Scientist: The target is acyl carrier protein from Chloroflexota: MSAVEDTVKDIVVKIVHCEREILKPEATFQDMKADSLDMVQVLVALEDEFGIEIPDEDAQKFKNFGDFVSYVEARVAEKKGNA

The starting nanobody, numbered sequentially along its chain, is: QVQLVESGGGVVQPGRSLRLSCAASGFPSKFSIMGWYRQAPGKQRELVASIDYLSDRTNYADSVKGRFTISRDNSKNTMYLQMNSLKPEDTAVYYCAKEDIPKGRITDNYWGQGTQVTVSS

Colleague: All structures and binding outcomes here are computed, not measured.

Scientist: What does p.Pro102Leu/p.Gly104Tyr in the binder's CDR3 do?

Colleague: It gives a better predicted binder, which becomes the current lead. Pro102 grazes target Val40, and leucine also brushes target Asp56. Gly104 has no steady partner, while tyrosine just reaches target Glu47. Binder Phe31 gains packing against target Gln60, and binder Lys103 a salt bridge to target Asp56. Neither swap can be credited alone.

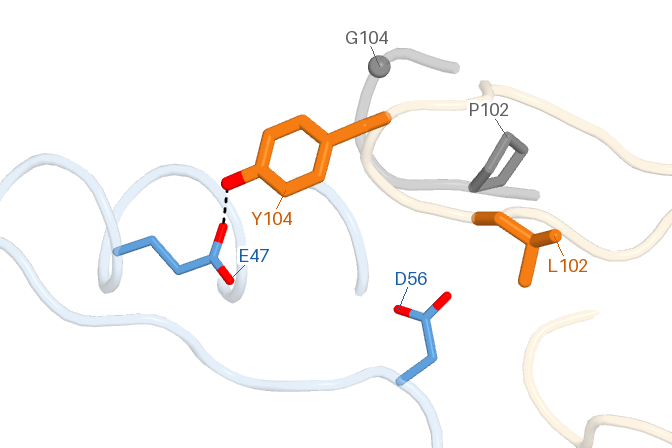
The p.Pro102Leu/p.Gly104Tyr swaps near target Glu47 and Asp56, with old side chains gray, new ones orange and target residues blue. Dashes in these pictures mark polar contacts in a single prediction; the discussion ignores those that don't recur across predictions.

Scientist: And p.Leu54Ile, in CDR2?

Colleague: The modelled interaction gets stronger, and the swap is carried forward. Both isomers rest against target Phe29, Ser36 and Met39. A backbone hydrogen bond to target Gln30 disappears, as do the contacts binder Phe31 and Lys103 just gained. Isoleucine's branching may suit this largely hydrophobic patch, but the contacts don't explain the gain.

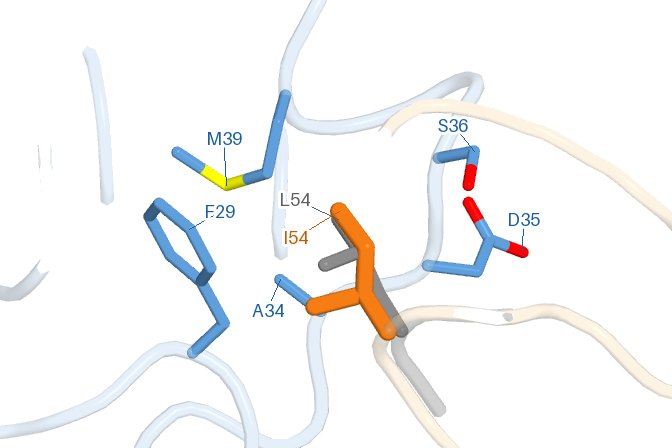
The p.Leu54Ile swap with target Phe29, Ser36 and Met39.

Scientist: What about p.Lys103Tyr, in CDR3?

Colleague: That is a far poorer predicted binder than the current lead. Lysine lies along target Val40 and Val44, forms a salt bridge with target Glu47 and hydrogen bonds to the backbone of target Ile54. Tyrosine keeps only the Val44 contact, which binder Tyr104 makes in the lead and now loses. The site seems to suit a long hydrocarbon stem with a positive tip.

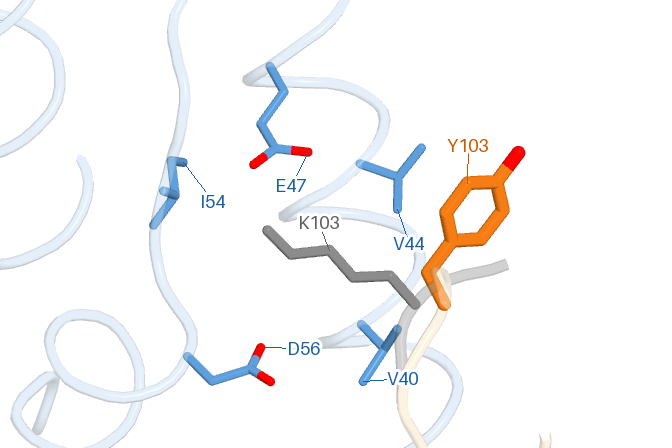
The p.Lys103Tyr swap with target Val40, Val44, Glu47 and Ile54.

Scientist: How does p.Phe31Met in CDR1 fare?

Colleague: It is expected to be a much weaker binder. Phenylalanine sits among target Phe29, Met39, Val40 and Ala59, and methionine trades Phe29 for Leu43. Binder Lys30 also loses its hydrogen bond to the backbone of target Phe62. A rigid ring may fill this hydrophobic site better than a flexible chain.

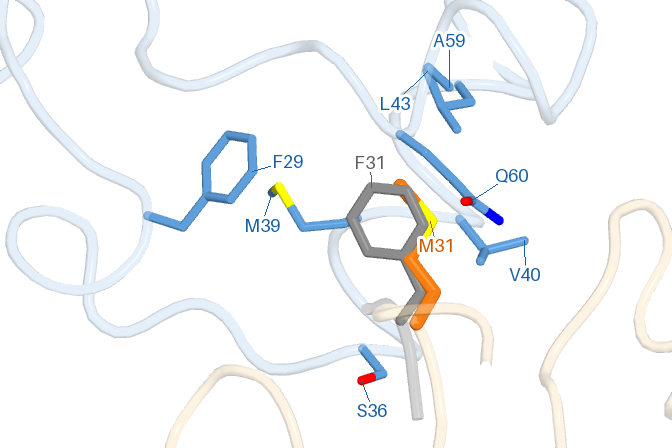
The p.Phe31Met swap with target Phe29, Met39, Val40, Leu43 and Ala59.

Scientist: And next door, p.Ser32Leu?

Colleague: The modelled interaction gets far weaker. Binder Ser32 hydrogen bonds through its backbone to target Ser36. With leucine, no reliable arrangement of the complex emerges, so crowding by the larger side chain is only a guess.

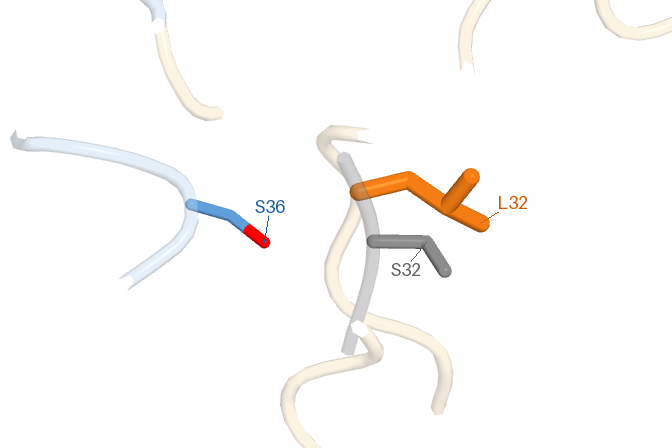
The p.Ser32Leu swap beside target Ser36.

Scientist: What comes of p.Pro28Ile/p.Ser32Ala, both in CDR1?

Colleague: A much poorer predicted binder. Position 28 only skims target Gln60 either way, and Ala32 lacks serine's backbone hydrogen bond to target Ser36. Binder Phe31 shifts from target Phe29 toward Leu43 and Gln60, while binder Tyr104 leaves target Val44. This round cannot separate the two swaps.

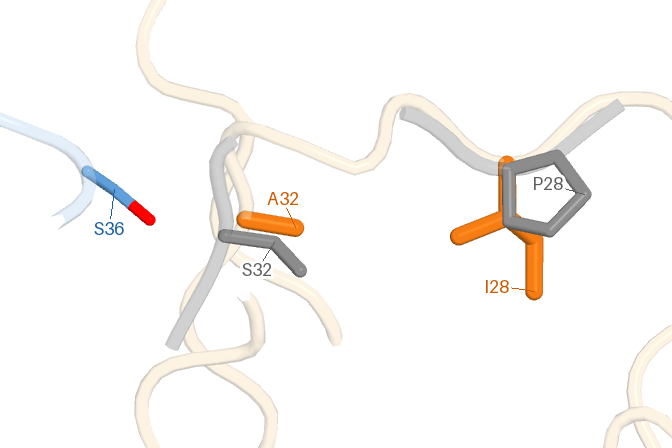
The p.Pro28Ile/p.Ser32Ala swaps with target Ser36.

Scientist: How about p.Lys30Asp/p.Asp56Gly, spanning CDR1 and CDR2?

Colleague: Predicted binding weakens sharply. Binder Lys30 leans on target Phe29 and Gln60 and hydrogen bonds to the backbones of target Gln60 and Phe62. Aspartate, shorter and lacking a side-chain donor, merely grazes target Ser36. Glycine removes binder Asp56's hydrogen bond to target Gln30, and binder Ser29 loses its bond to target Gln60. Either swap could be responsible.

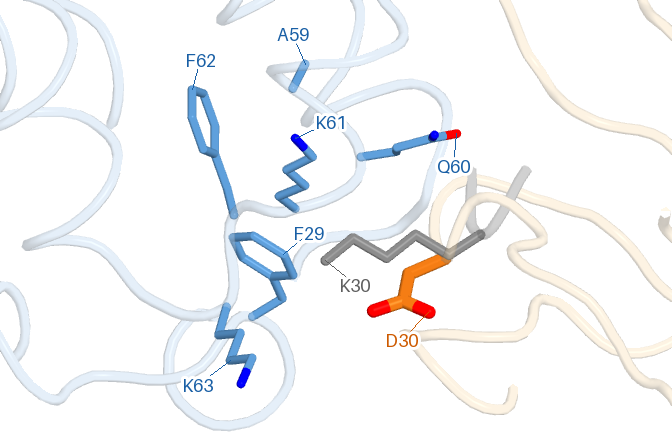
The p.Lys30Asp swap with target Phe29, Gln60 and Phe62.

Scientist: And p.Lys30Asp/p.Lys103His?

Colleague: This variant is expected to be a far weaker binder, and it cannot be placed confidently on the target. Both lysines reach the target's backbone in the current lead. Their replacements are shorter, and histidine, mostly neutral, would probably pair poorly with target Glu47.

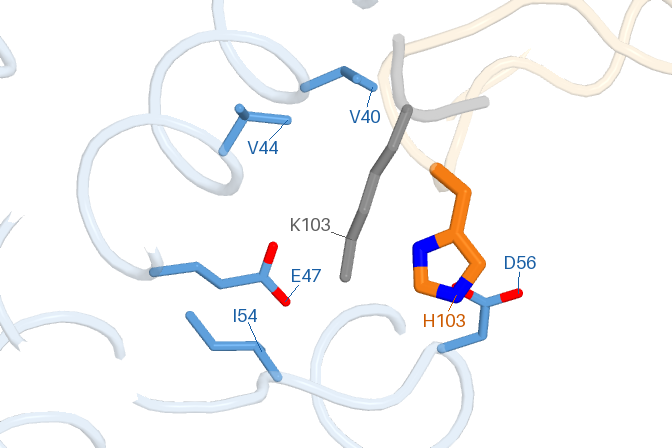
The p.Lys103His swap with target Val40, Val44, Glu47 and Ile54.

Scientist: What happens with p.Tyr104Arg/p.Ile106Pro, in CDR3?

Colleague: The modelled interaction becomes much weaker, with no dependable structure to inspect. In the current lead, Tyr104 rests on target Val44, while Ile106 has no lasting target contact. Proline restricts the backbone, so it might distort the loop even from there.

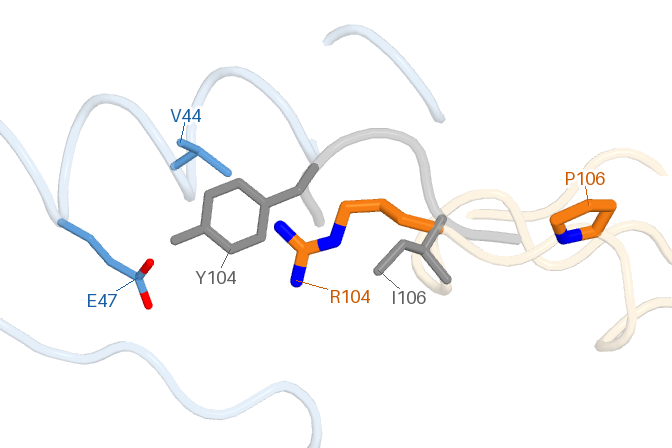
The p.Tyr104Arg/p.Ile106Pro swaps laid onto the earlier design's pose, with target Val44 and Glu47.

Scientist: And p.Tyr104Arg alone?

Colleague: It is a poorer predicted binder than the current lead, though less severely, suggesting that proline adds to the previous loss. Arginine exchanges packing on target Val44 for a salt bridge with target Asp48. The charge pair apparently doesn't repay the lost hydrophobic contact.

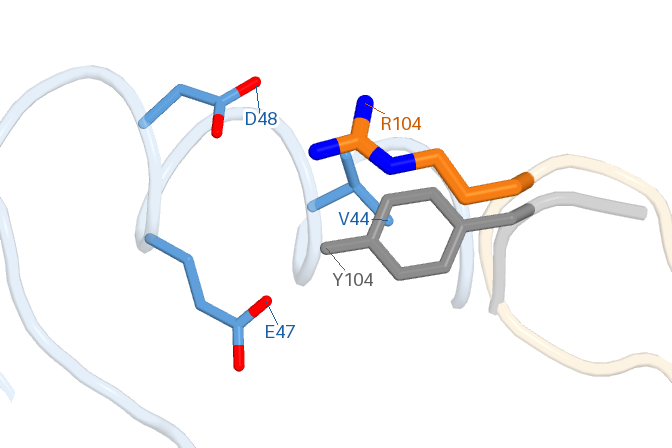
The p.Tyr104Arg swap with target Val44, Glu47 and Asp48.

Scientist: What does p.Ile54Lys/p.Ser55Trp do in CDR2?

Colleague: Expected binding falls steeply, and the variant's placement is uncertain. In the current lead, Ile54 meets target Phe29, Ser36 and Met39, and Ser55 lies against target Asp35. A charge on that hydrophobic patch, a bulky ring replacing serine, or both could disrupt the fit.

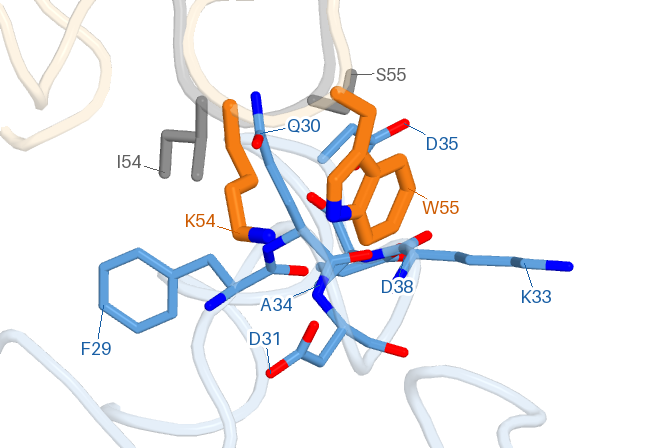
The p.Ile54Lys/p.Ser55Trp swaps laid onto the earlier design's pose, with target Phe29, Gln30 and Asp35.

Scientist: And p.Ile54Thr/p.Tyr104Ser?

Colleague: That makes a far poorer predicted binder. Thr54 hydrogen bonds to target Gln30 and Ser36 but loses target Met39. Ser104 bonds to target Asp56 but gives up target Val44. Binder Ser29 and Lys30 also lose hydrogen bonding to target Gln60, and binder Lys103 slips off target Val40. The new polar contacts seem not to compensate.

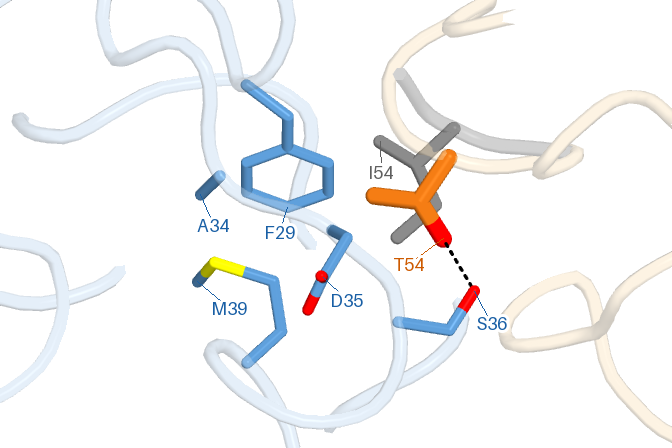
The p.Ile54Thr swap with target Phe29, Asp35, Ser36 and Met39.

Scientist: What about p.Asp56Arg, in the binder's CDR2?

Colleague: The modelled interaction weakens greatly. Aspartate hydrogen bonds to target Gln30, whereas arginine yields no trustworthy complex, leaving the cause unclear. Although the target is acidic, added positive charge does not automatically help.

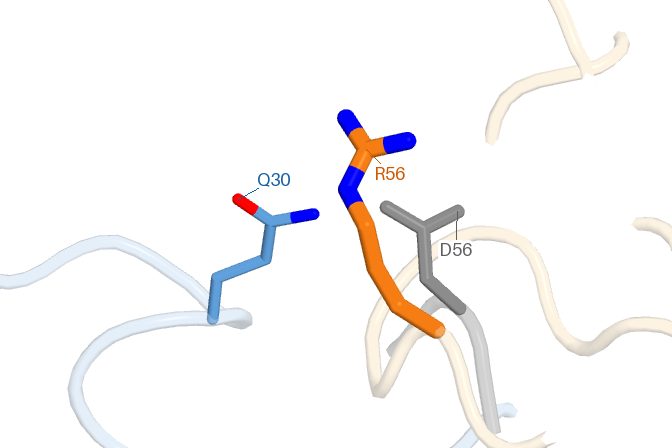
The p.Asp56Arg swap laid onto the earlier design's pose, with target Gln30.

Scientist: How does p.Asp52Phe/p.Ser55Leu do in the same loop?

Colleague: It is expected to bind much more weakly, and its position on the target is unresolved. Binder Asp52 sits close to the like charge of target Asp35, but it also hydrogen bonds to the side chain and backbone of target Ser36. Phenylalanine's ring cannot make those bonds, and either larger residue may crowd the site.

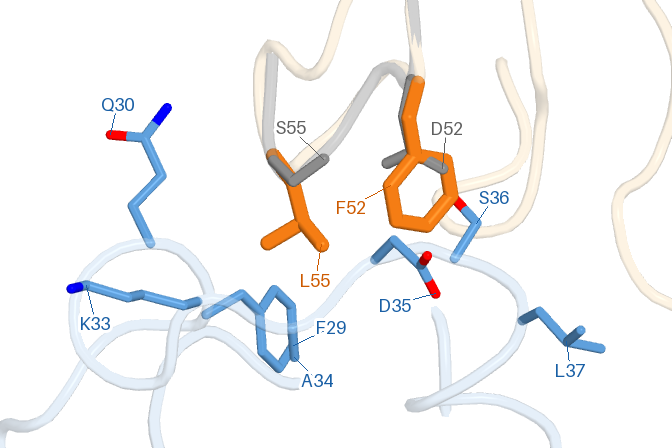
The p.Asp52Phe/p.Ser55Leu swaps laid onto the earlier design's pose, with target Asp35 and Ser36.

Scientist: And p.Tyr104Trp, in CDR3?

Colleague: The result is a much poorer predicted binder. Tryptophan rests on target Val44 as tyrosine does, but binder Lys103 loses its contact with target Val40. The larger ring may disturb its neighbour, though that small change hardly explains so large a drop.

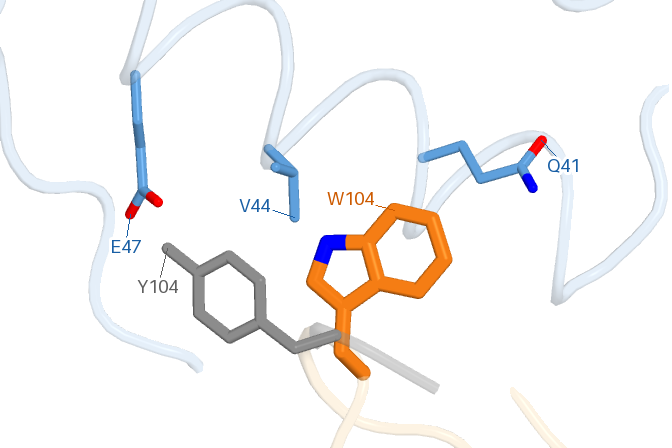
The p.Tyr104Trp swap with target Gln41, Val44 and Glu47.

Scientist: What about p.Ser32Ala/p.Tyr53Leu, across CDR1 and CDR2?

Colleague: The modelled interaction gets far stronger, and this becomes the current lead. Ala32 keeps the backbone hydrogen bond to target Ser36, which Leu53, like tyrosine, only brushes. Binder Phe31 moves from target Phe29 to Leu43 and Gln60, but it also does so with the unfavorable p.Pro28Ile/p.Ser32Ala. The contacts therefore don't explain the gain, and the credit belongs to the pair.

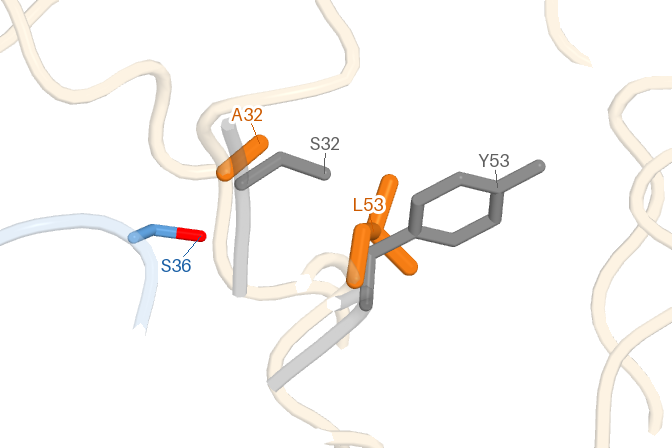
The p.Ser32Ala/p.Tyr53Leu swaps with target Ser36.

Scientist: Which design is best overall?

Colleague: The one carrying p.Ser32Ala/p.Tyr53Leu/p.Leu54Ile/p.Pro102Leu/p.Gly104Tyr. It is a far better predicted binder than the start, with a confidently modelled interface. Its sequence is: QVQLVESGGGVVQPGRSLRLSCAASGFPSKFAIMGWYRQAPGKQRELVASIDLISDRTNYADSVKGRFTISRDNSKNTMYLQMNSLKPEDTAVYYCAKEDILKYRITDNYWGQGTQVTVSS

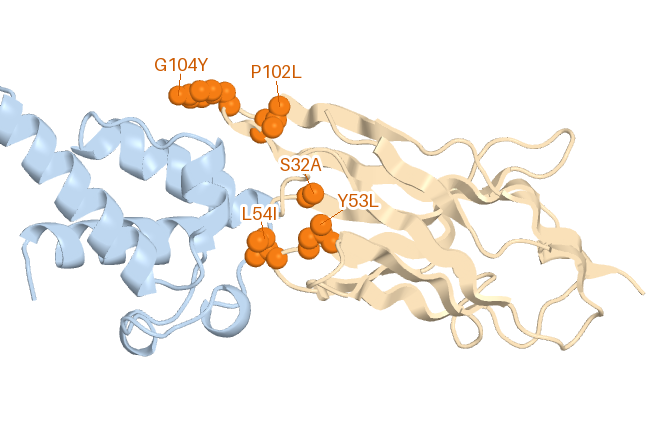
The whole final complex, with the target pale blue, the binder pale orange and side chains that differ from the start as orange spheres.

Scientist: So what does this target want from a binder?

Colleague: The predictions favor a hydrophobic centre ringed by well-placed polar contacts. Binder Phe31 supplies an aromatic ring against target Met39, Val40, Leu43 and Ala59. Binder Ile54, Ile101 and Tyr104 extend that packing to target Phe29, Leu37 and Val44, respectively.

Around them, long lysines are favored at binder position 30, for the backbone of target Gln60 and Phe62, and at 103, for target Glu47. Binder Asp52 and Asp56 provide hydrogen bonds to target Ser36 and Gln30. Small residues appear to suit binder positions 32 and 55, with Ala32 favored in company with Leu53.

The predictions argue against replacing those lysines or Phe31, adding bulk near target Asp35 and Ser36, putting arginine at binder position 56 or tryptophan at 104, and trading hydrophobic packing for new polar contacts.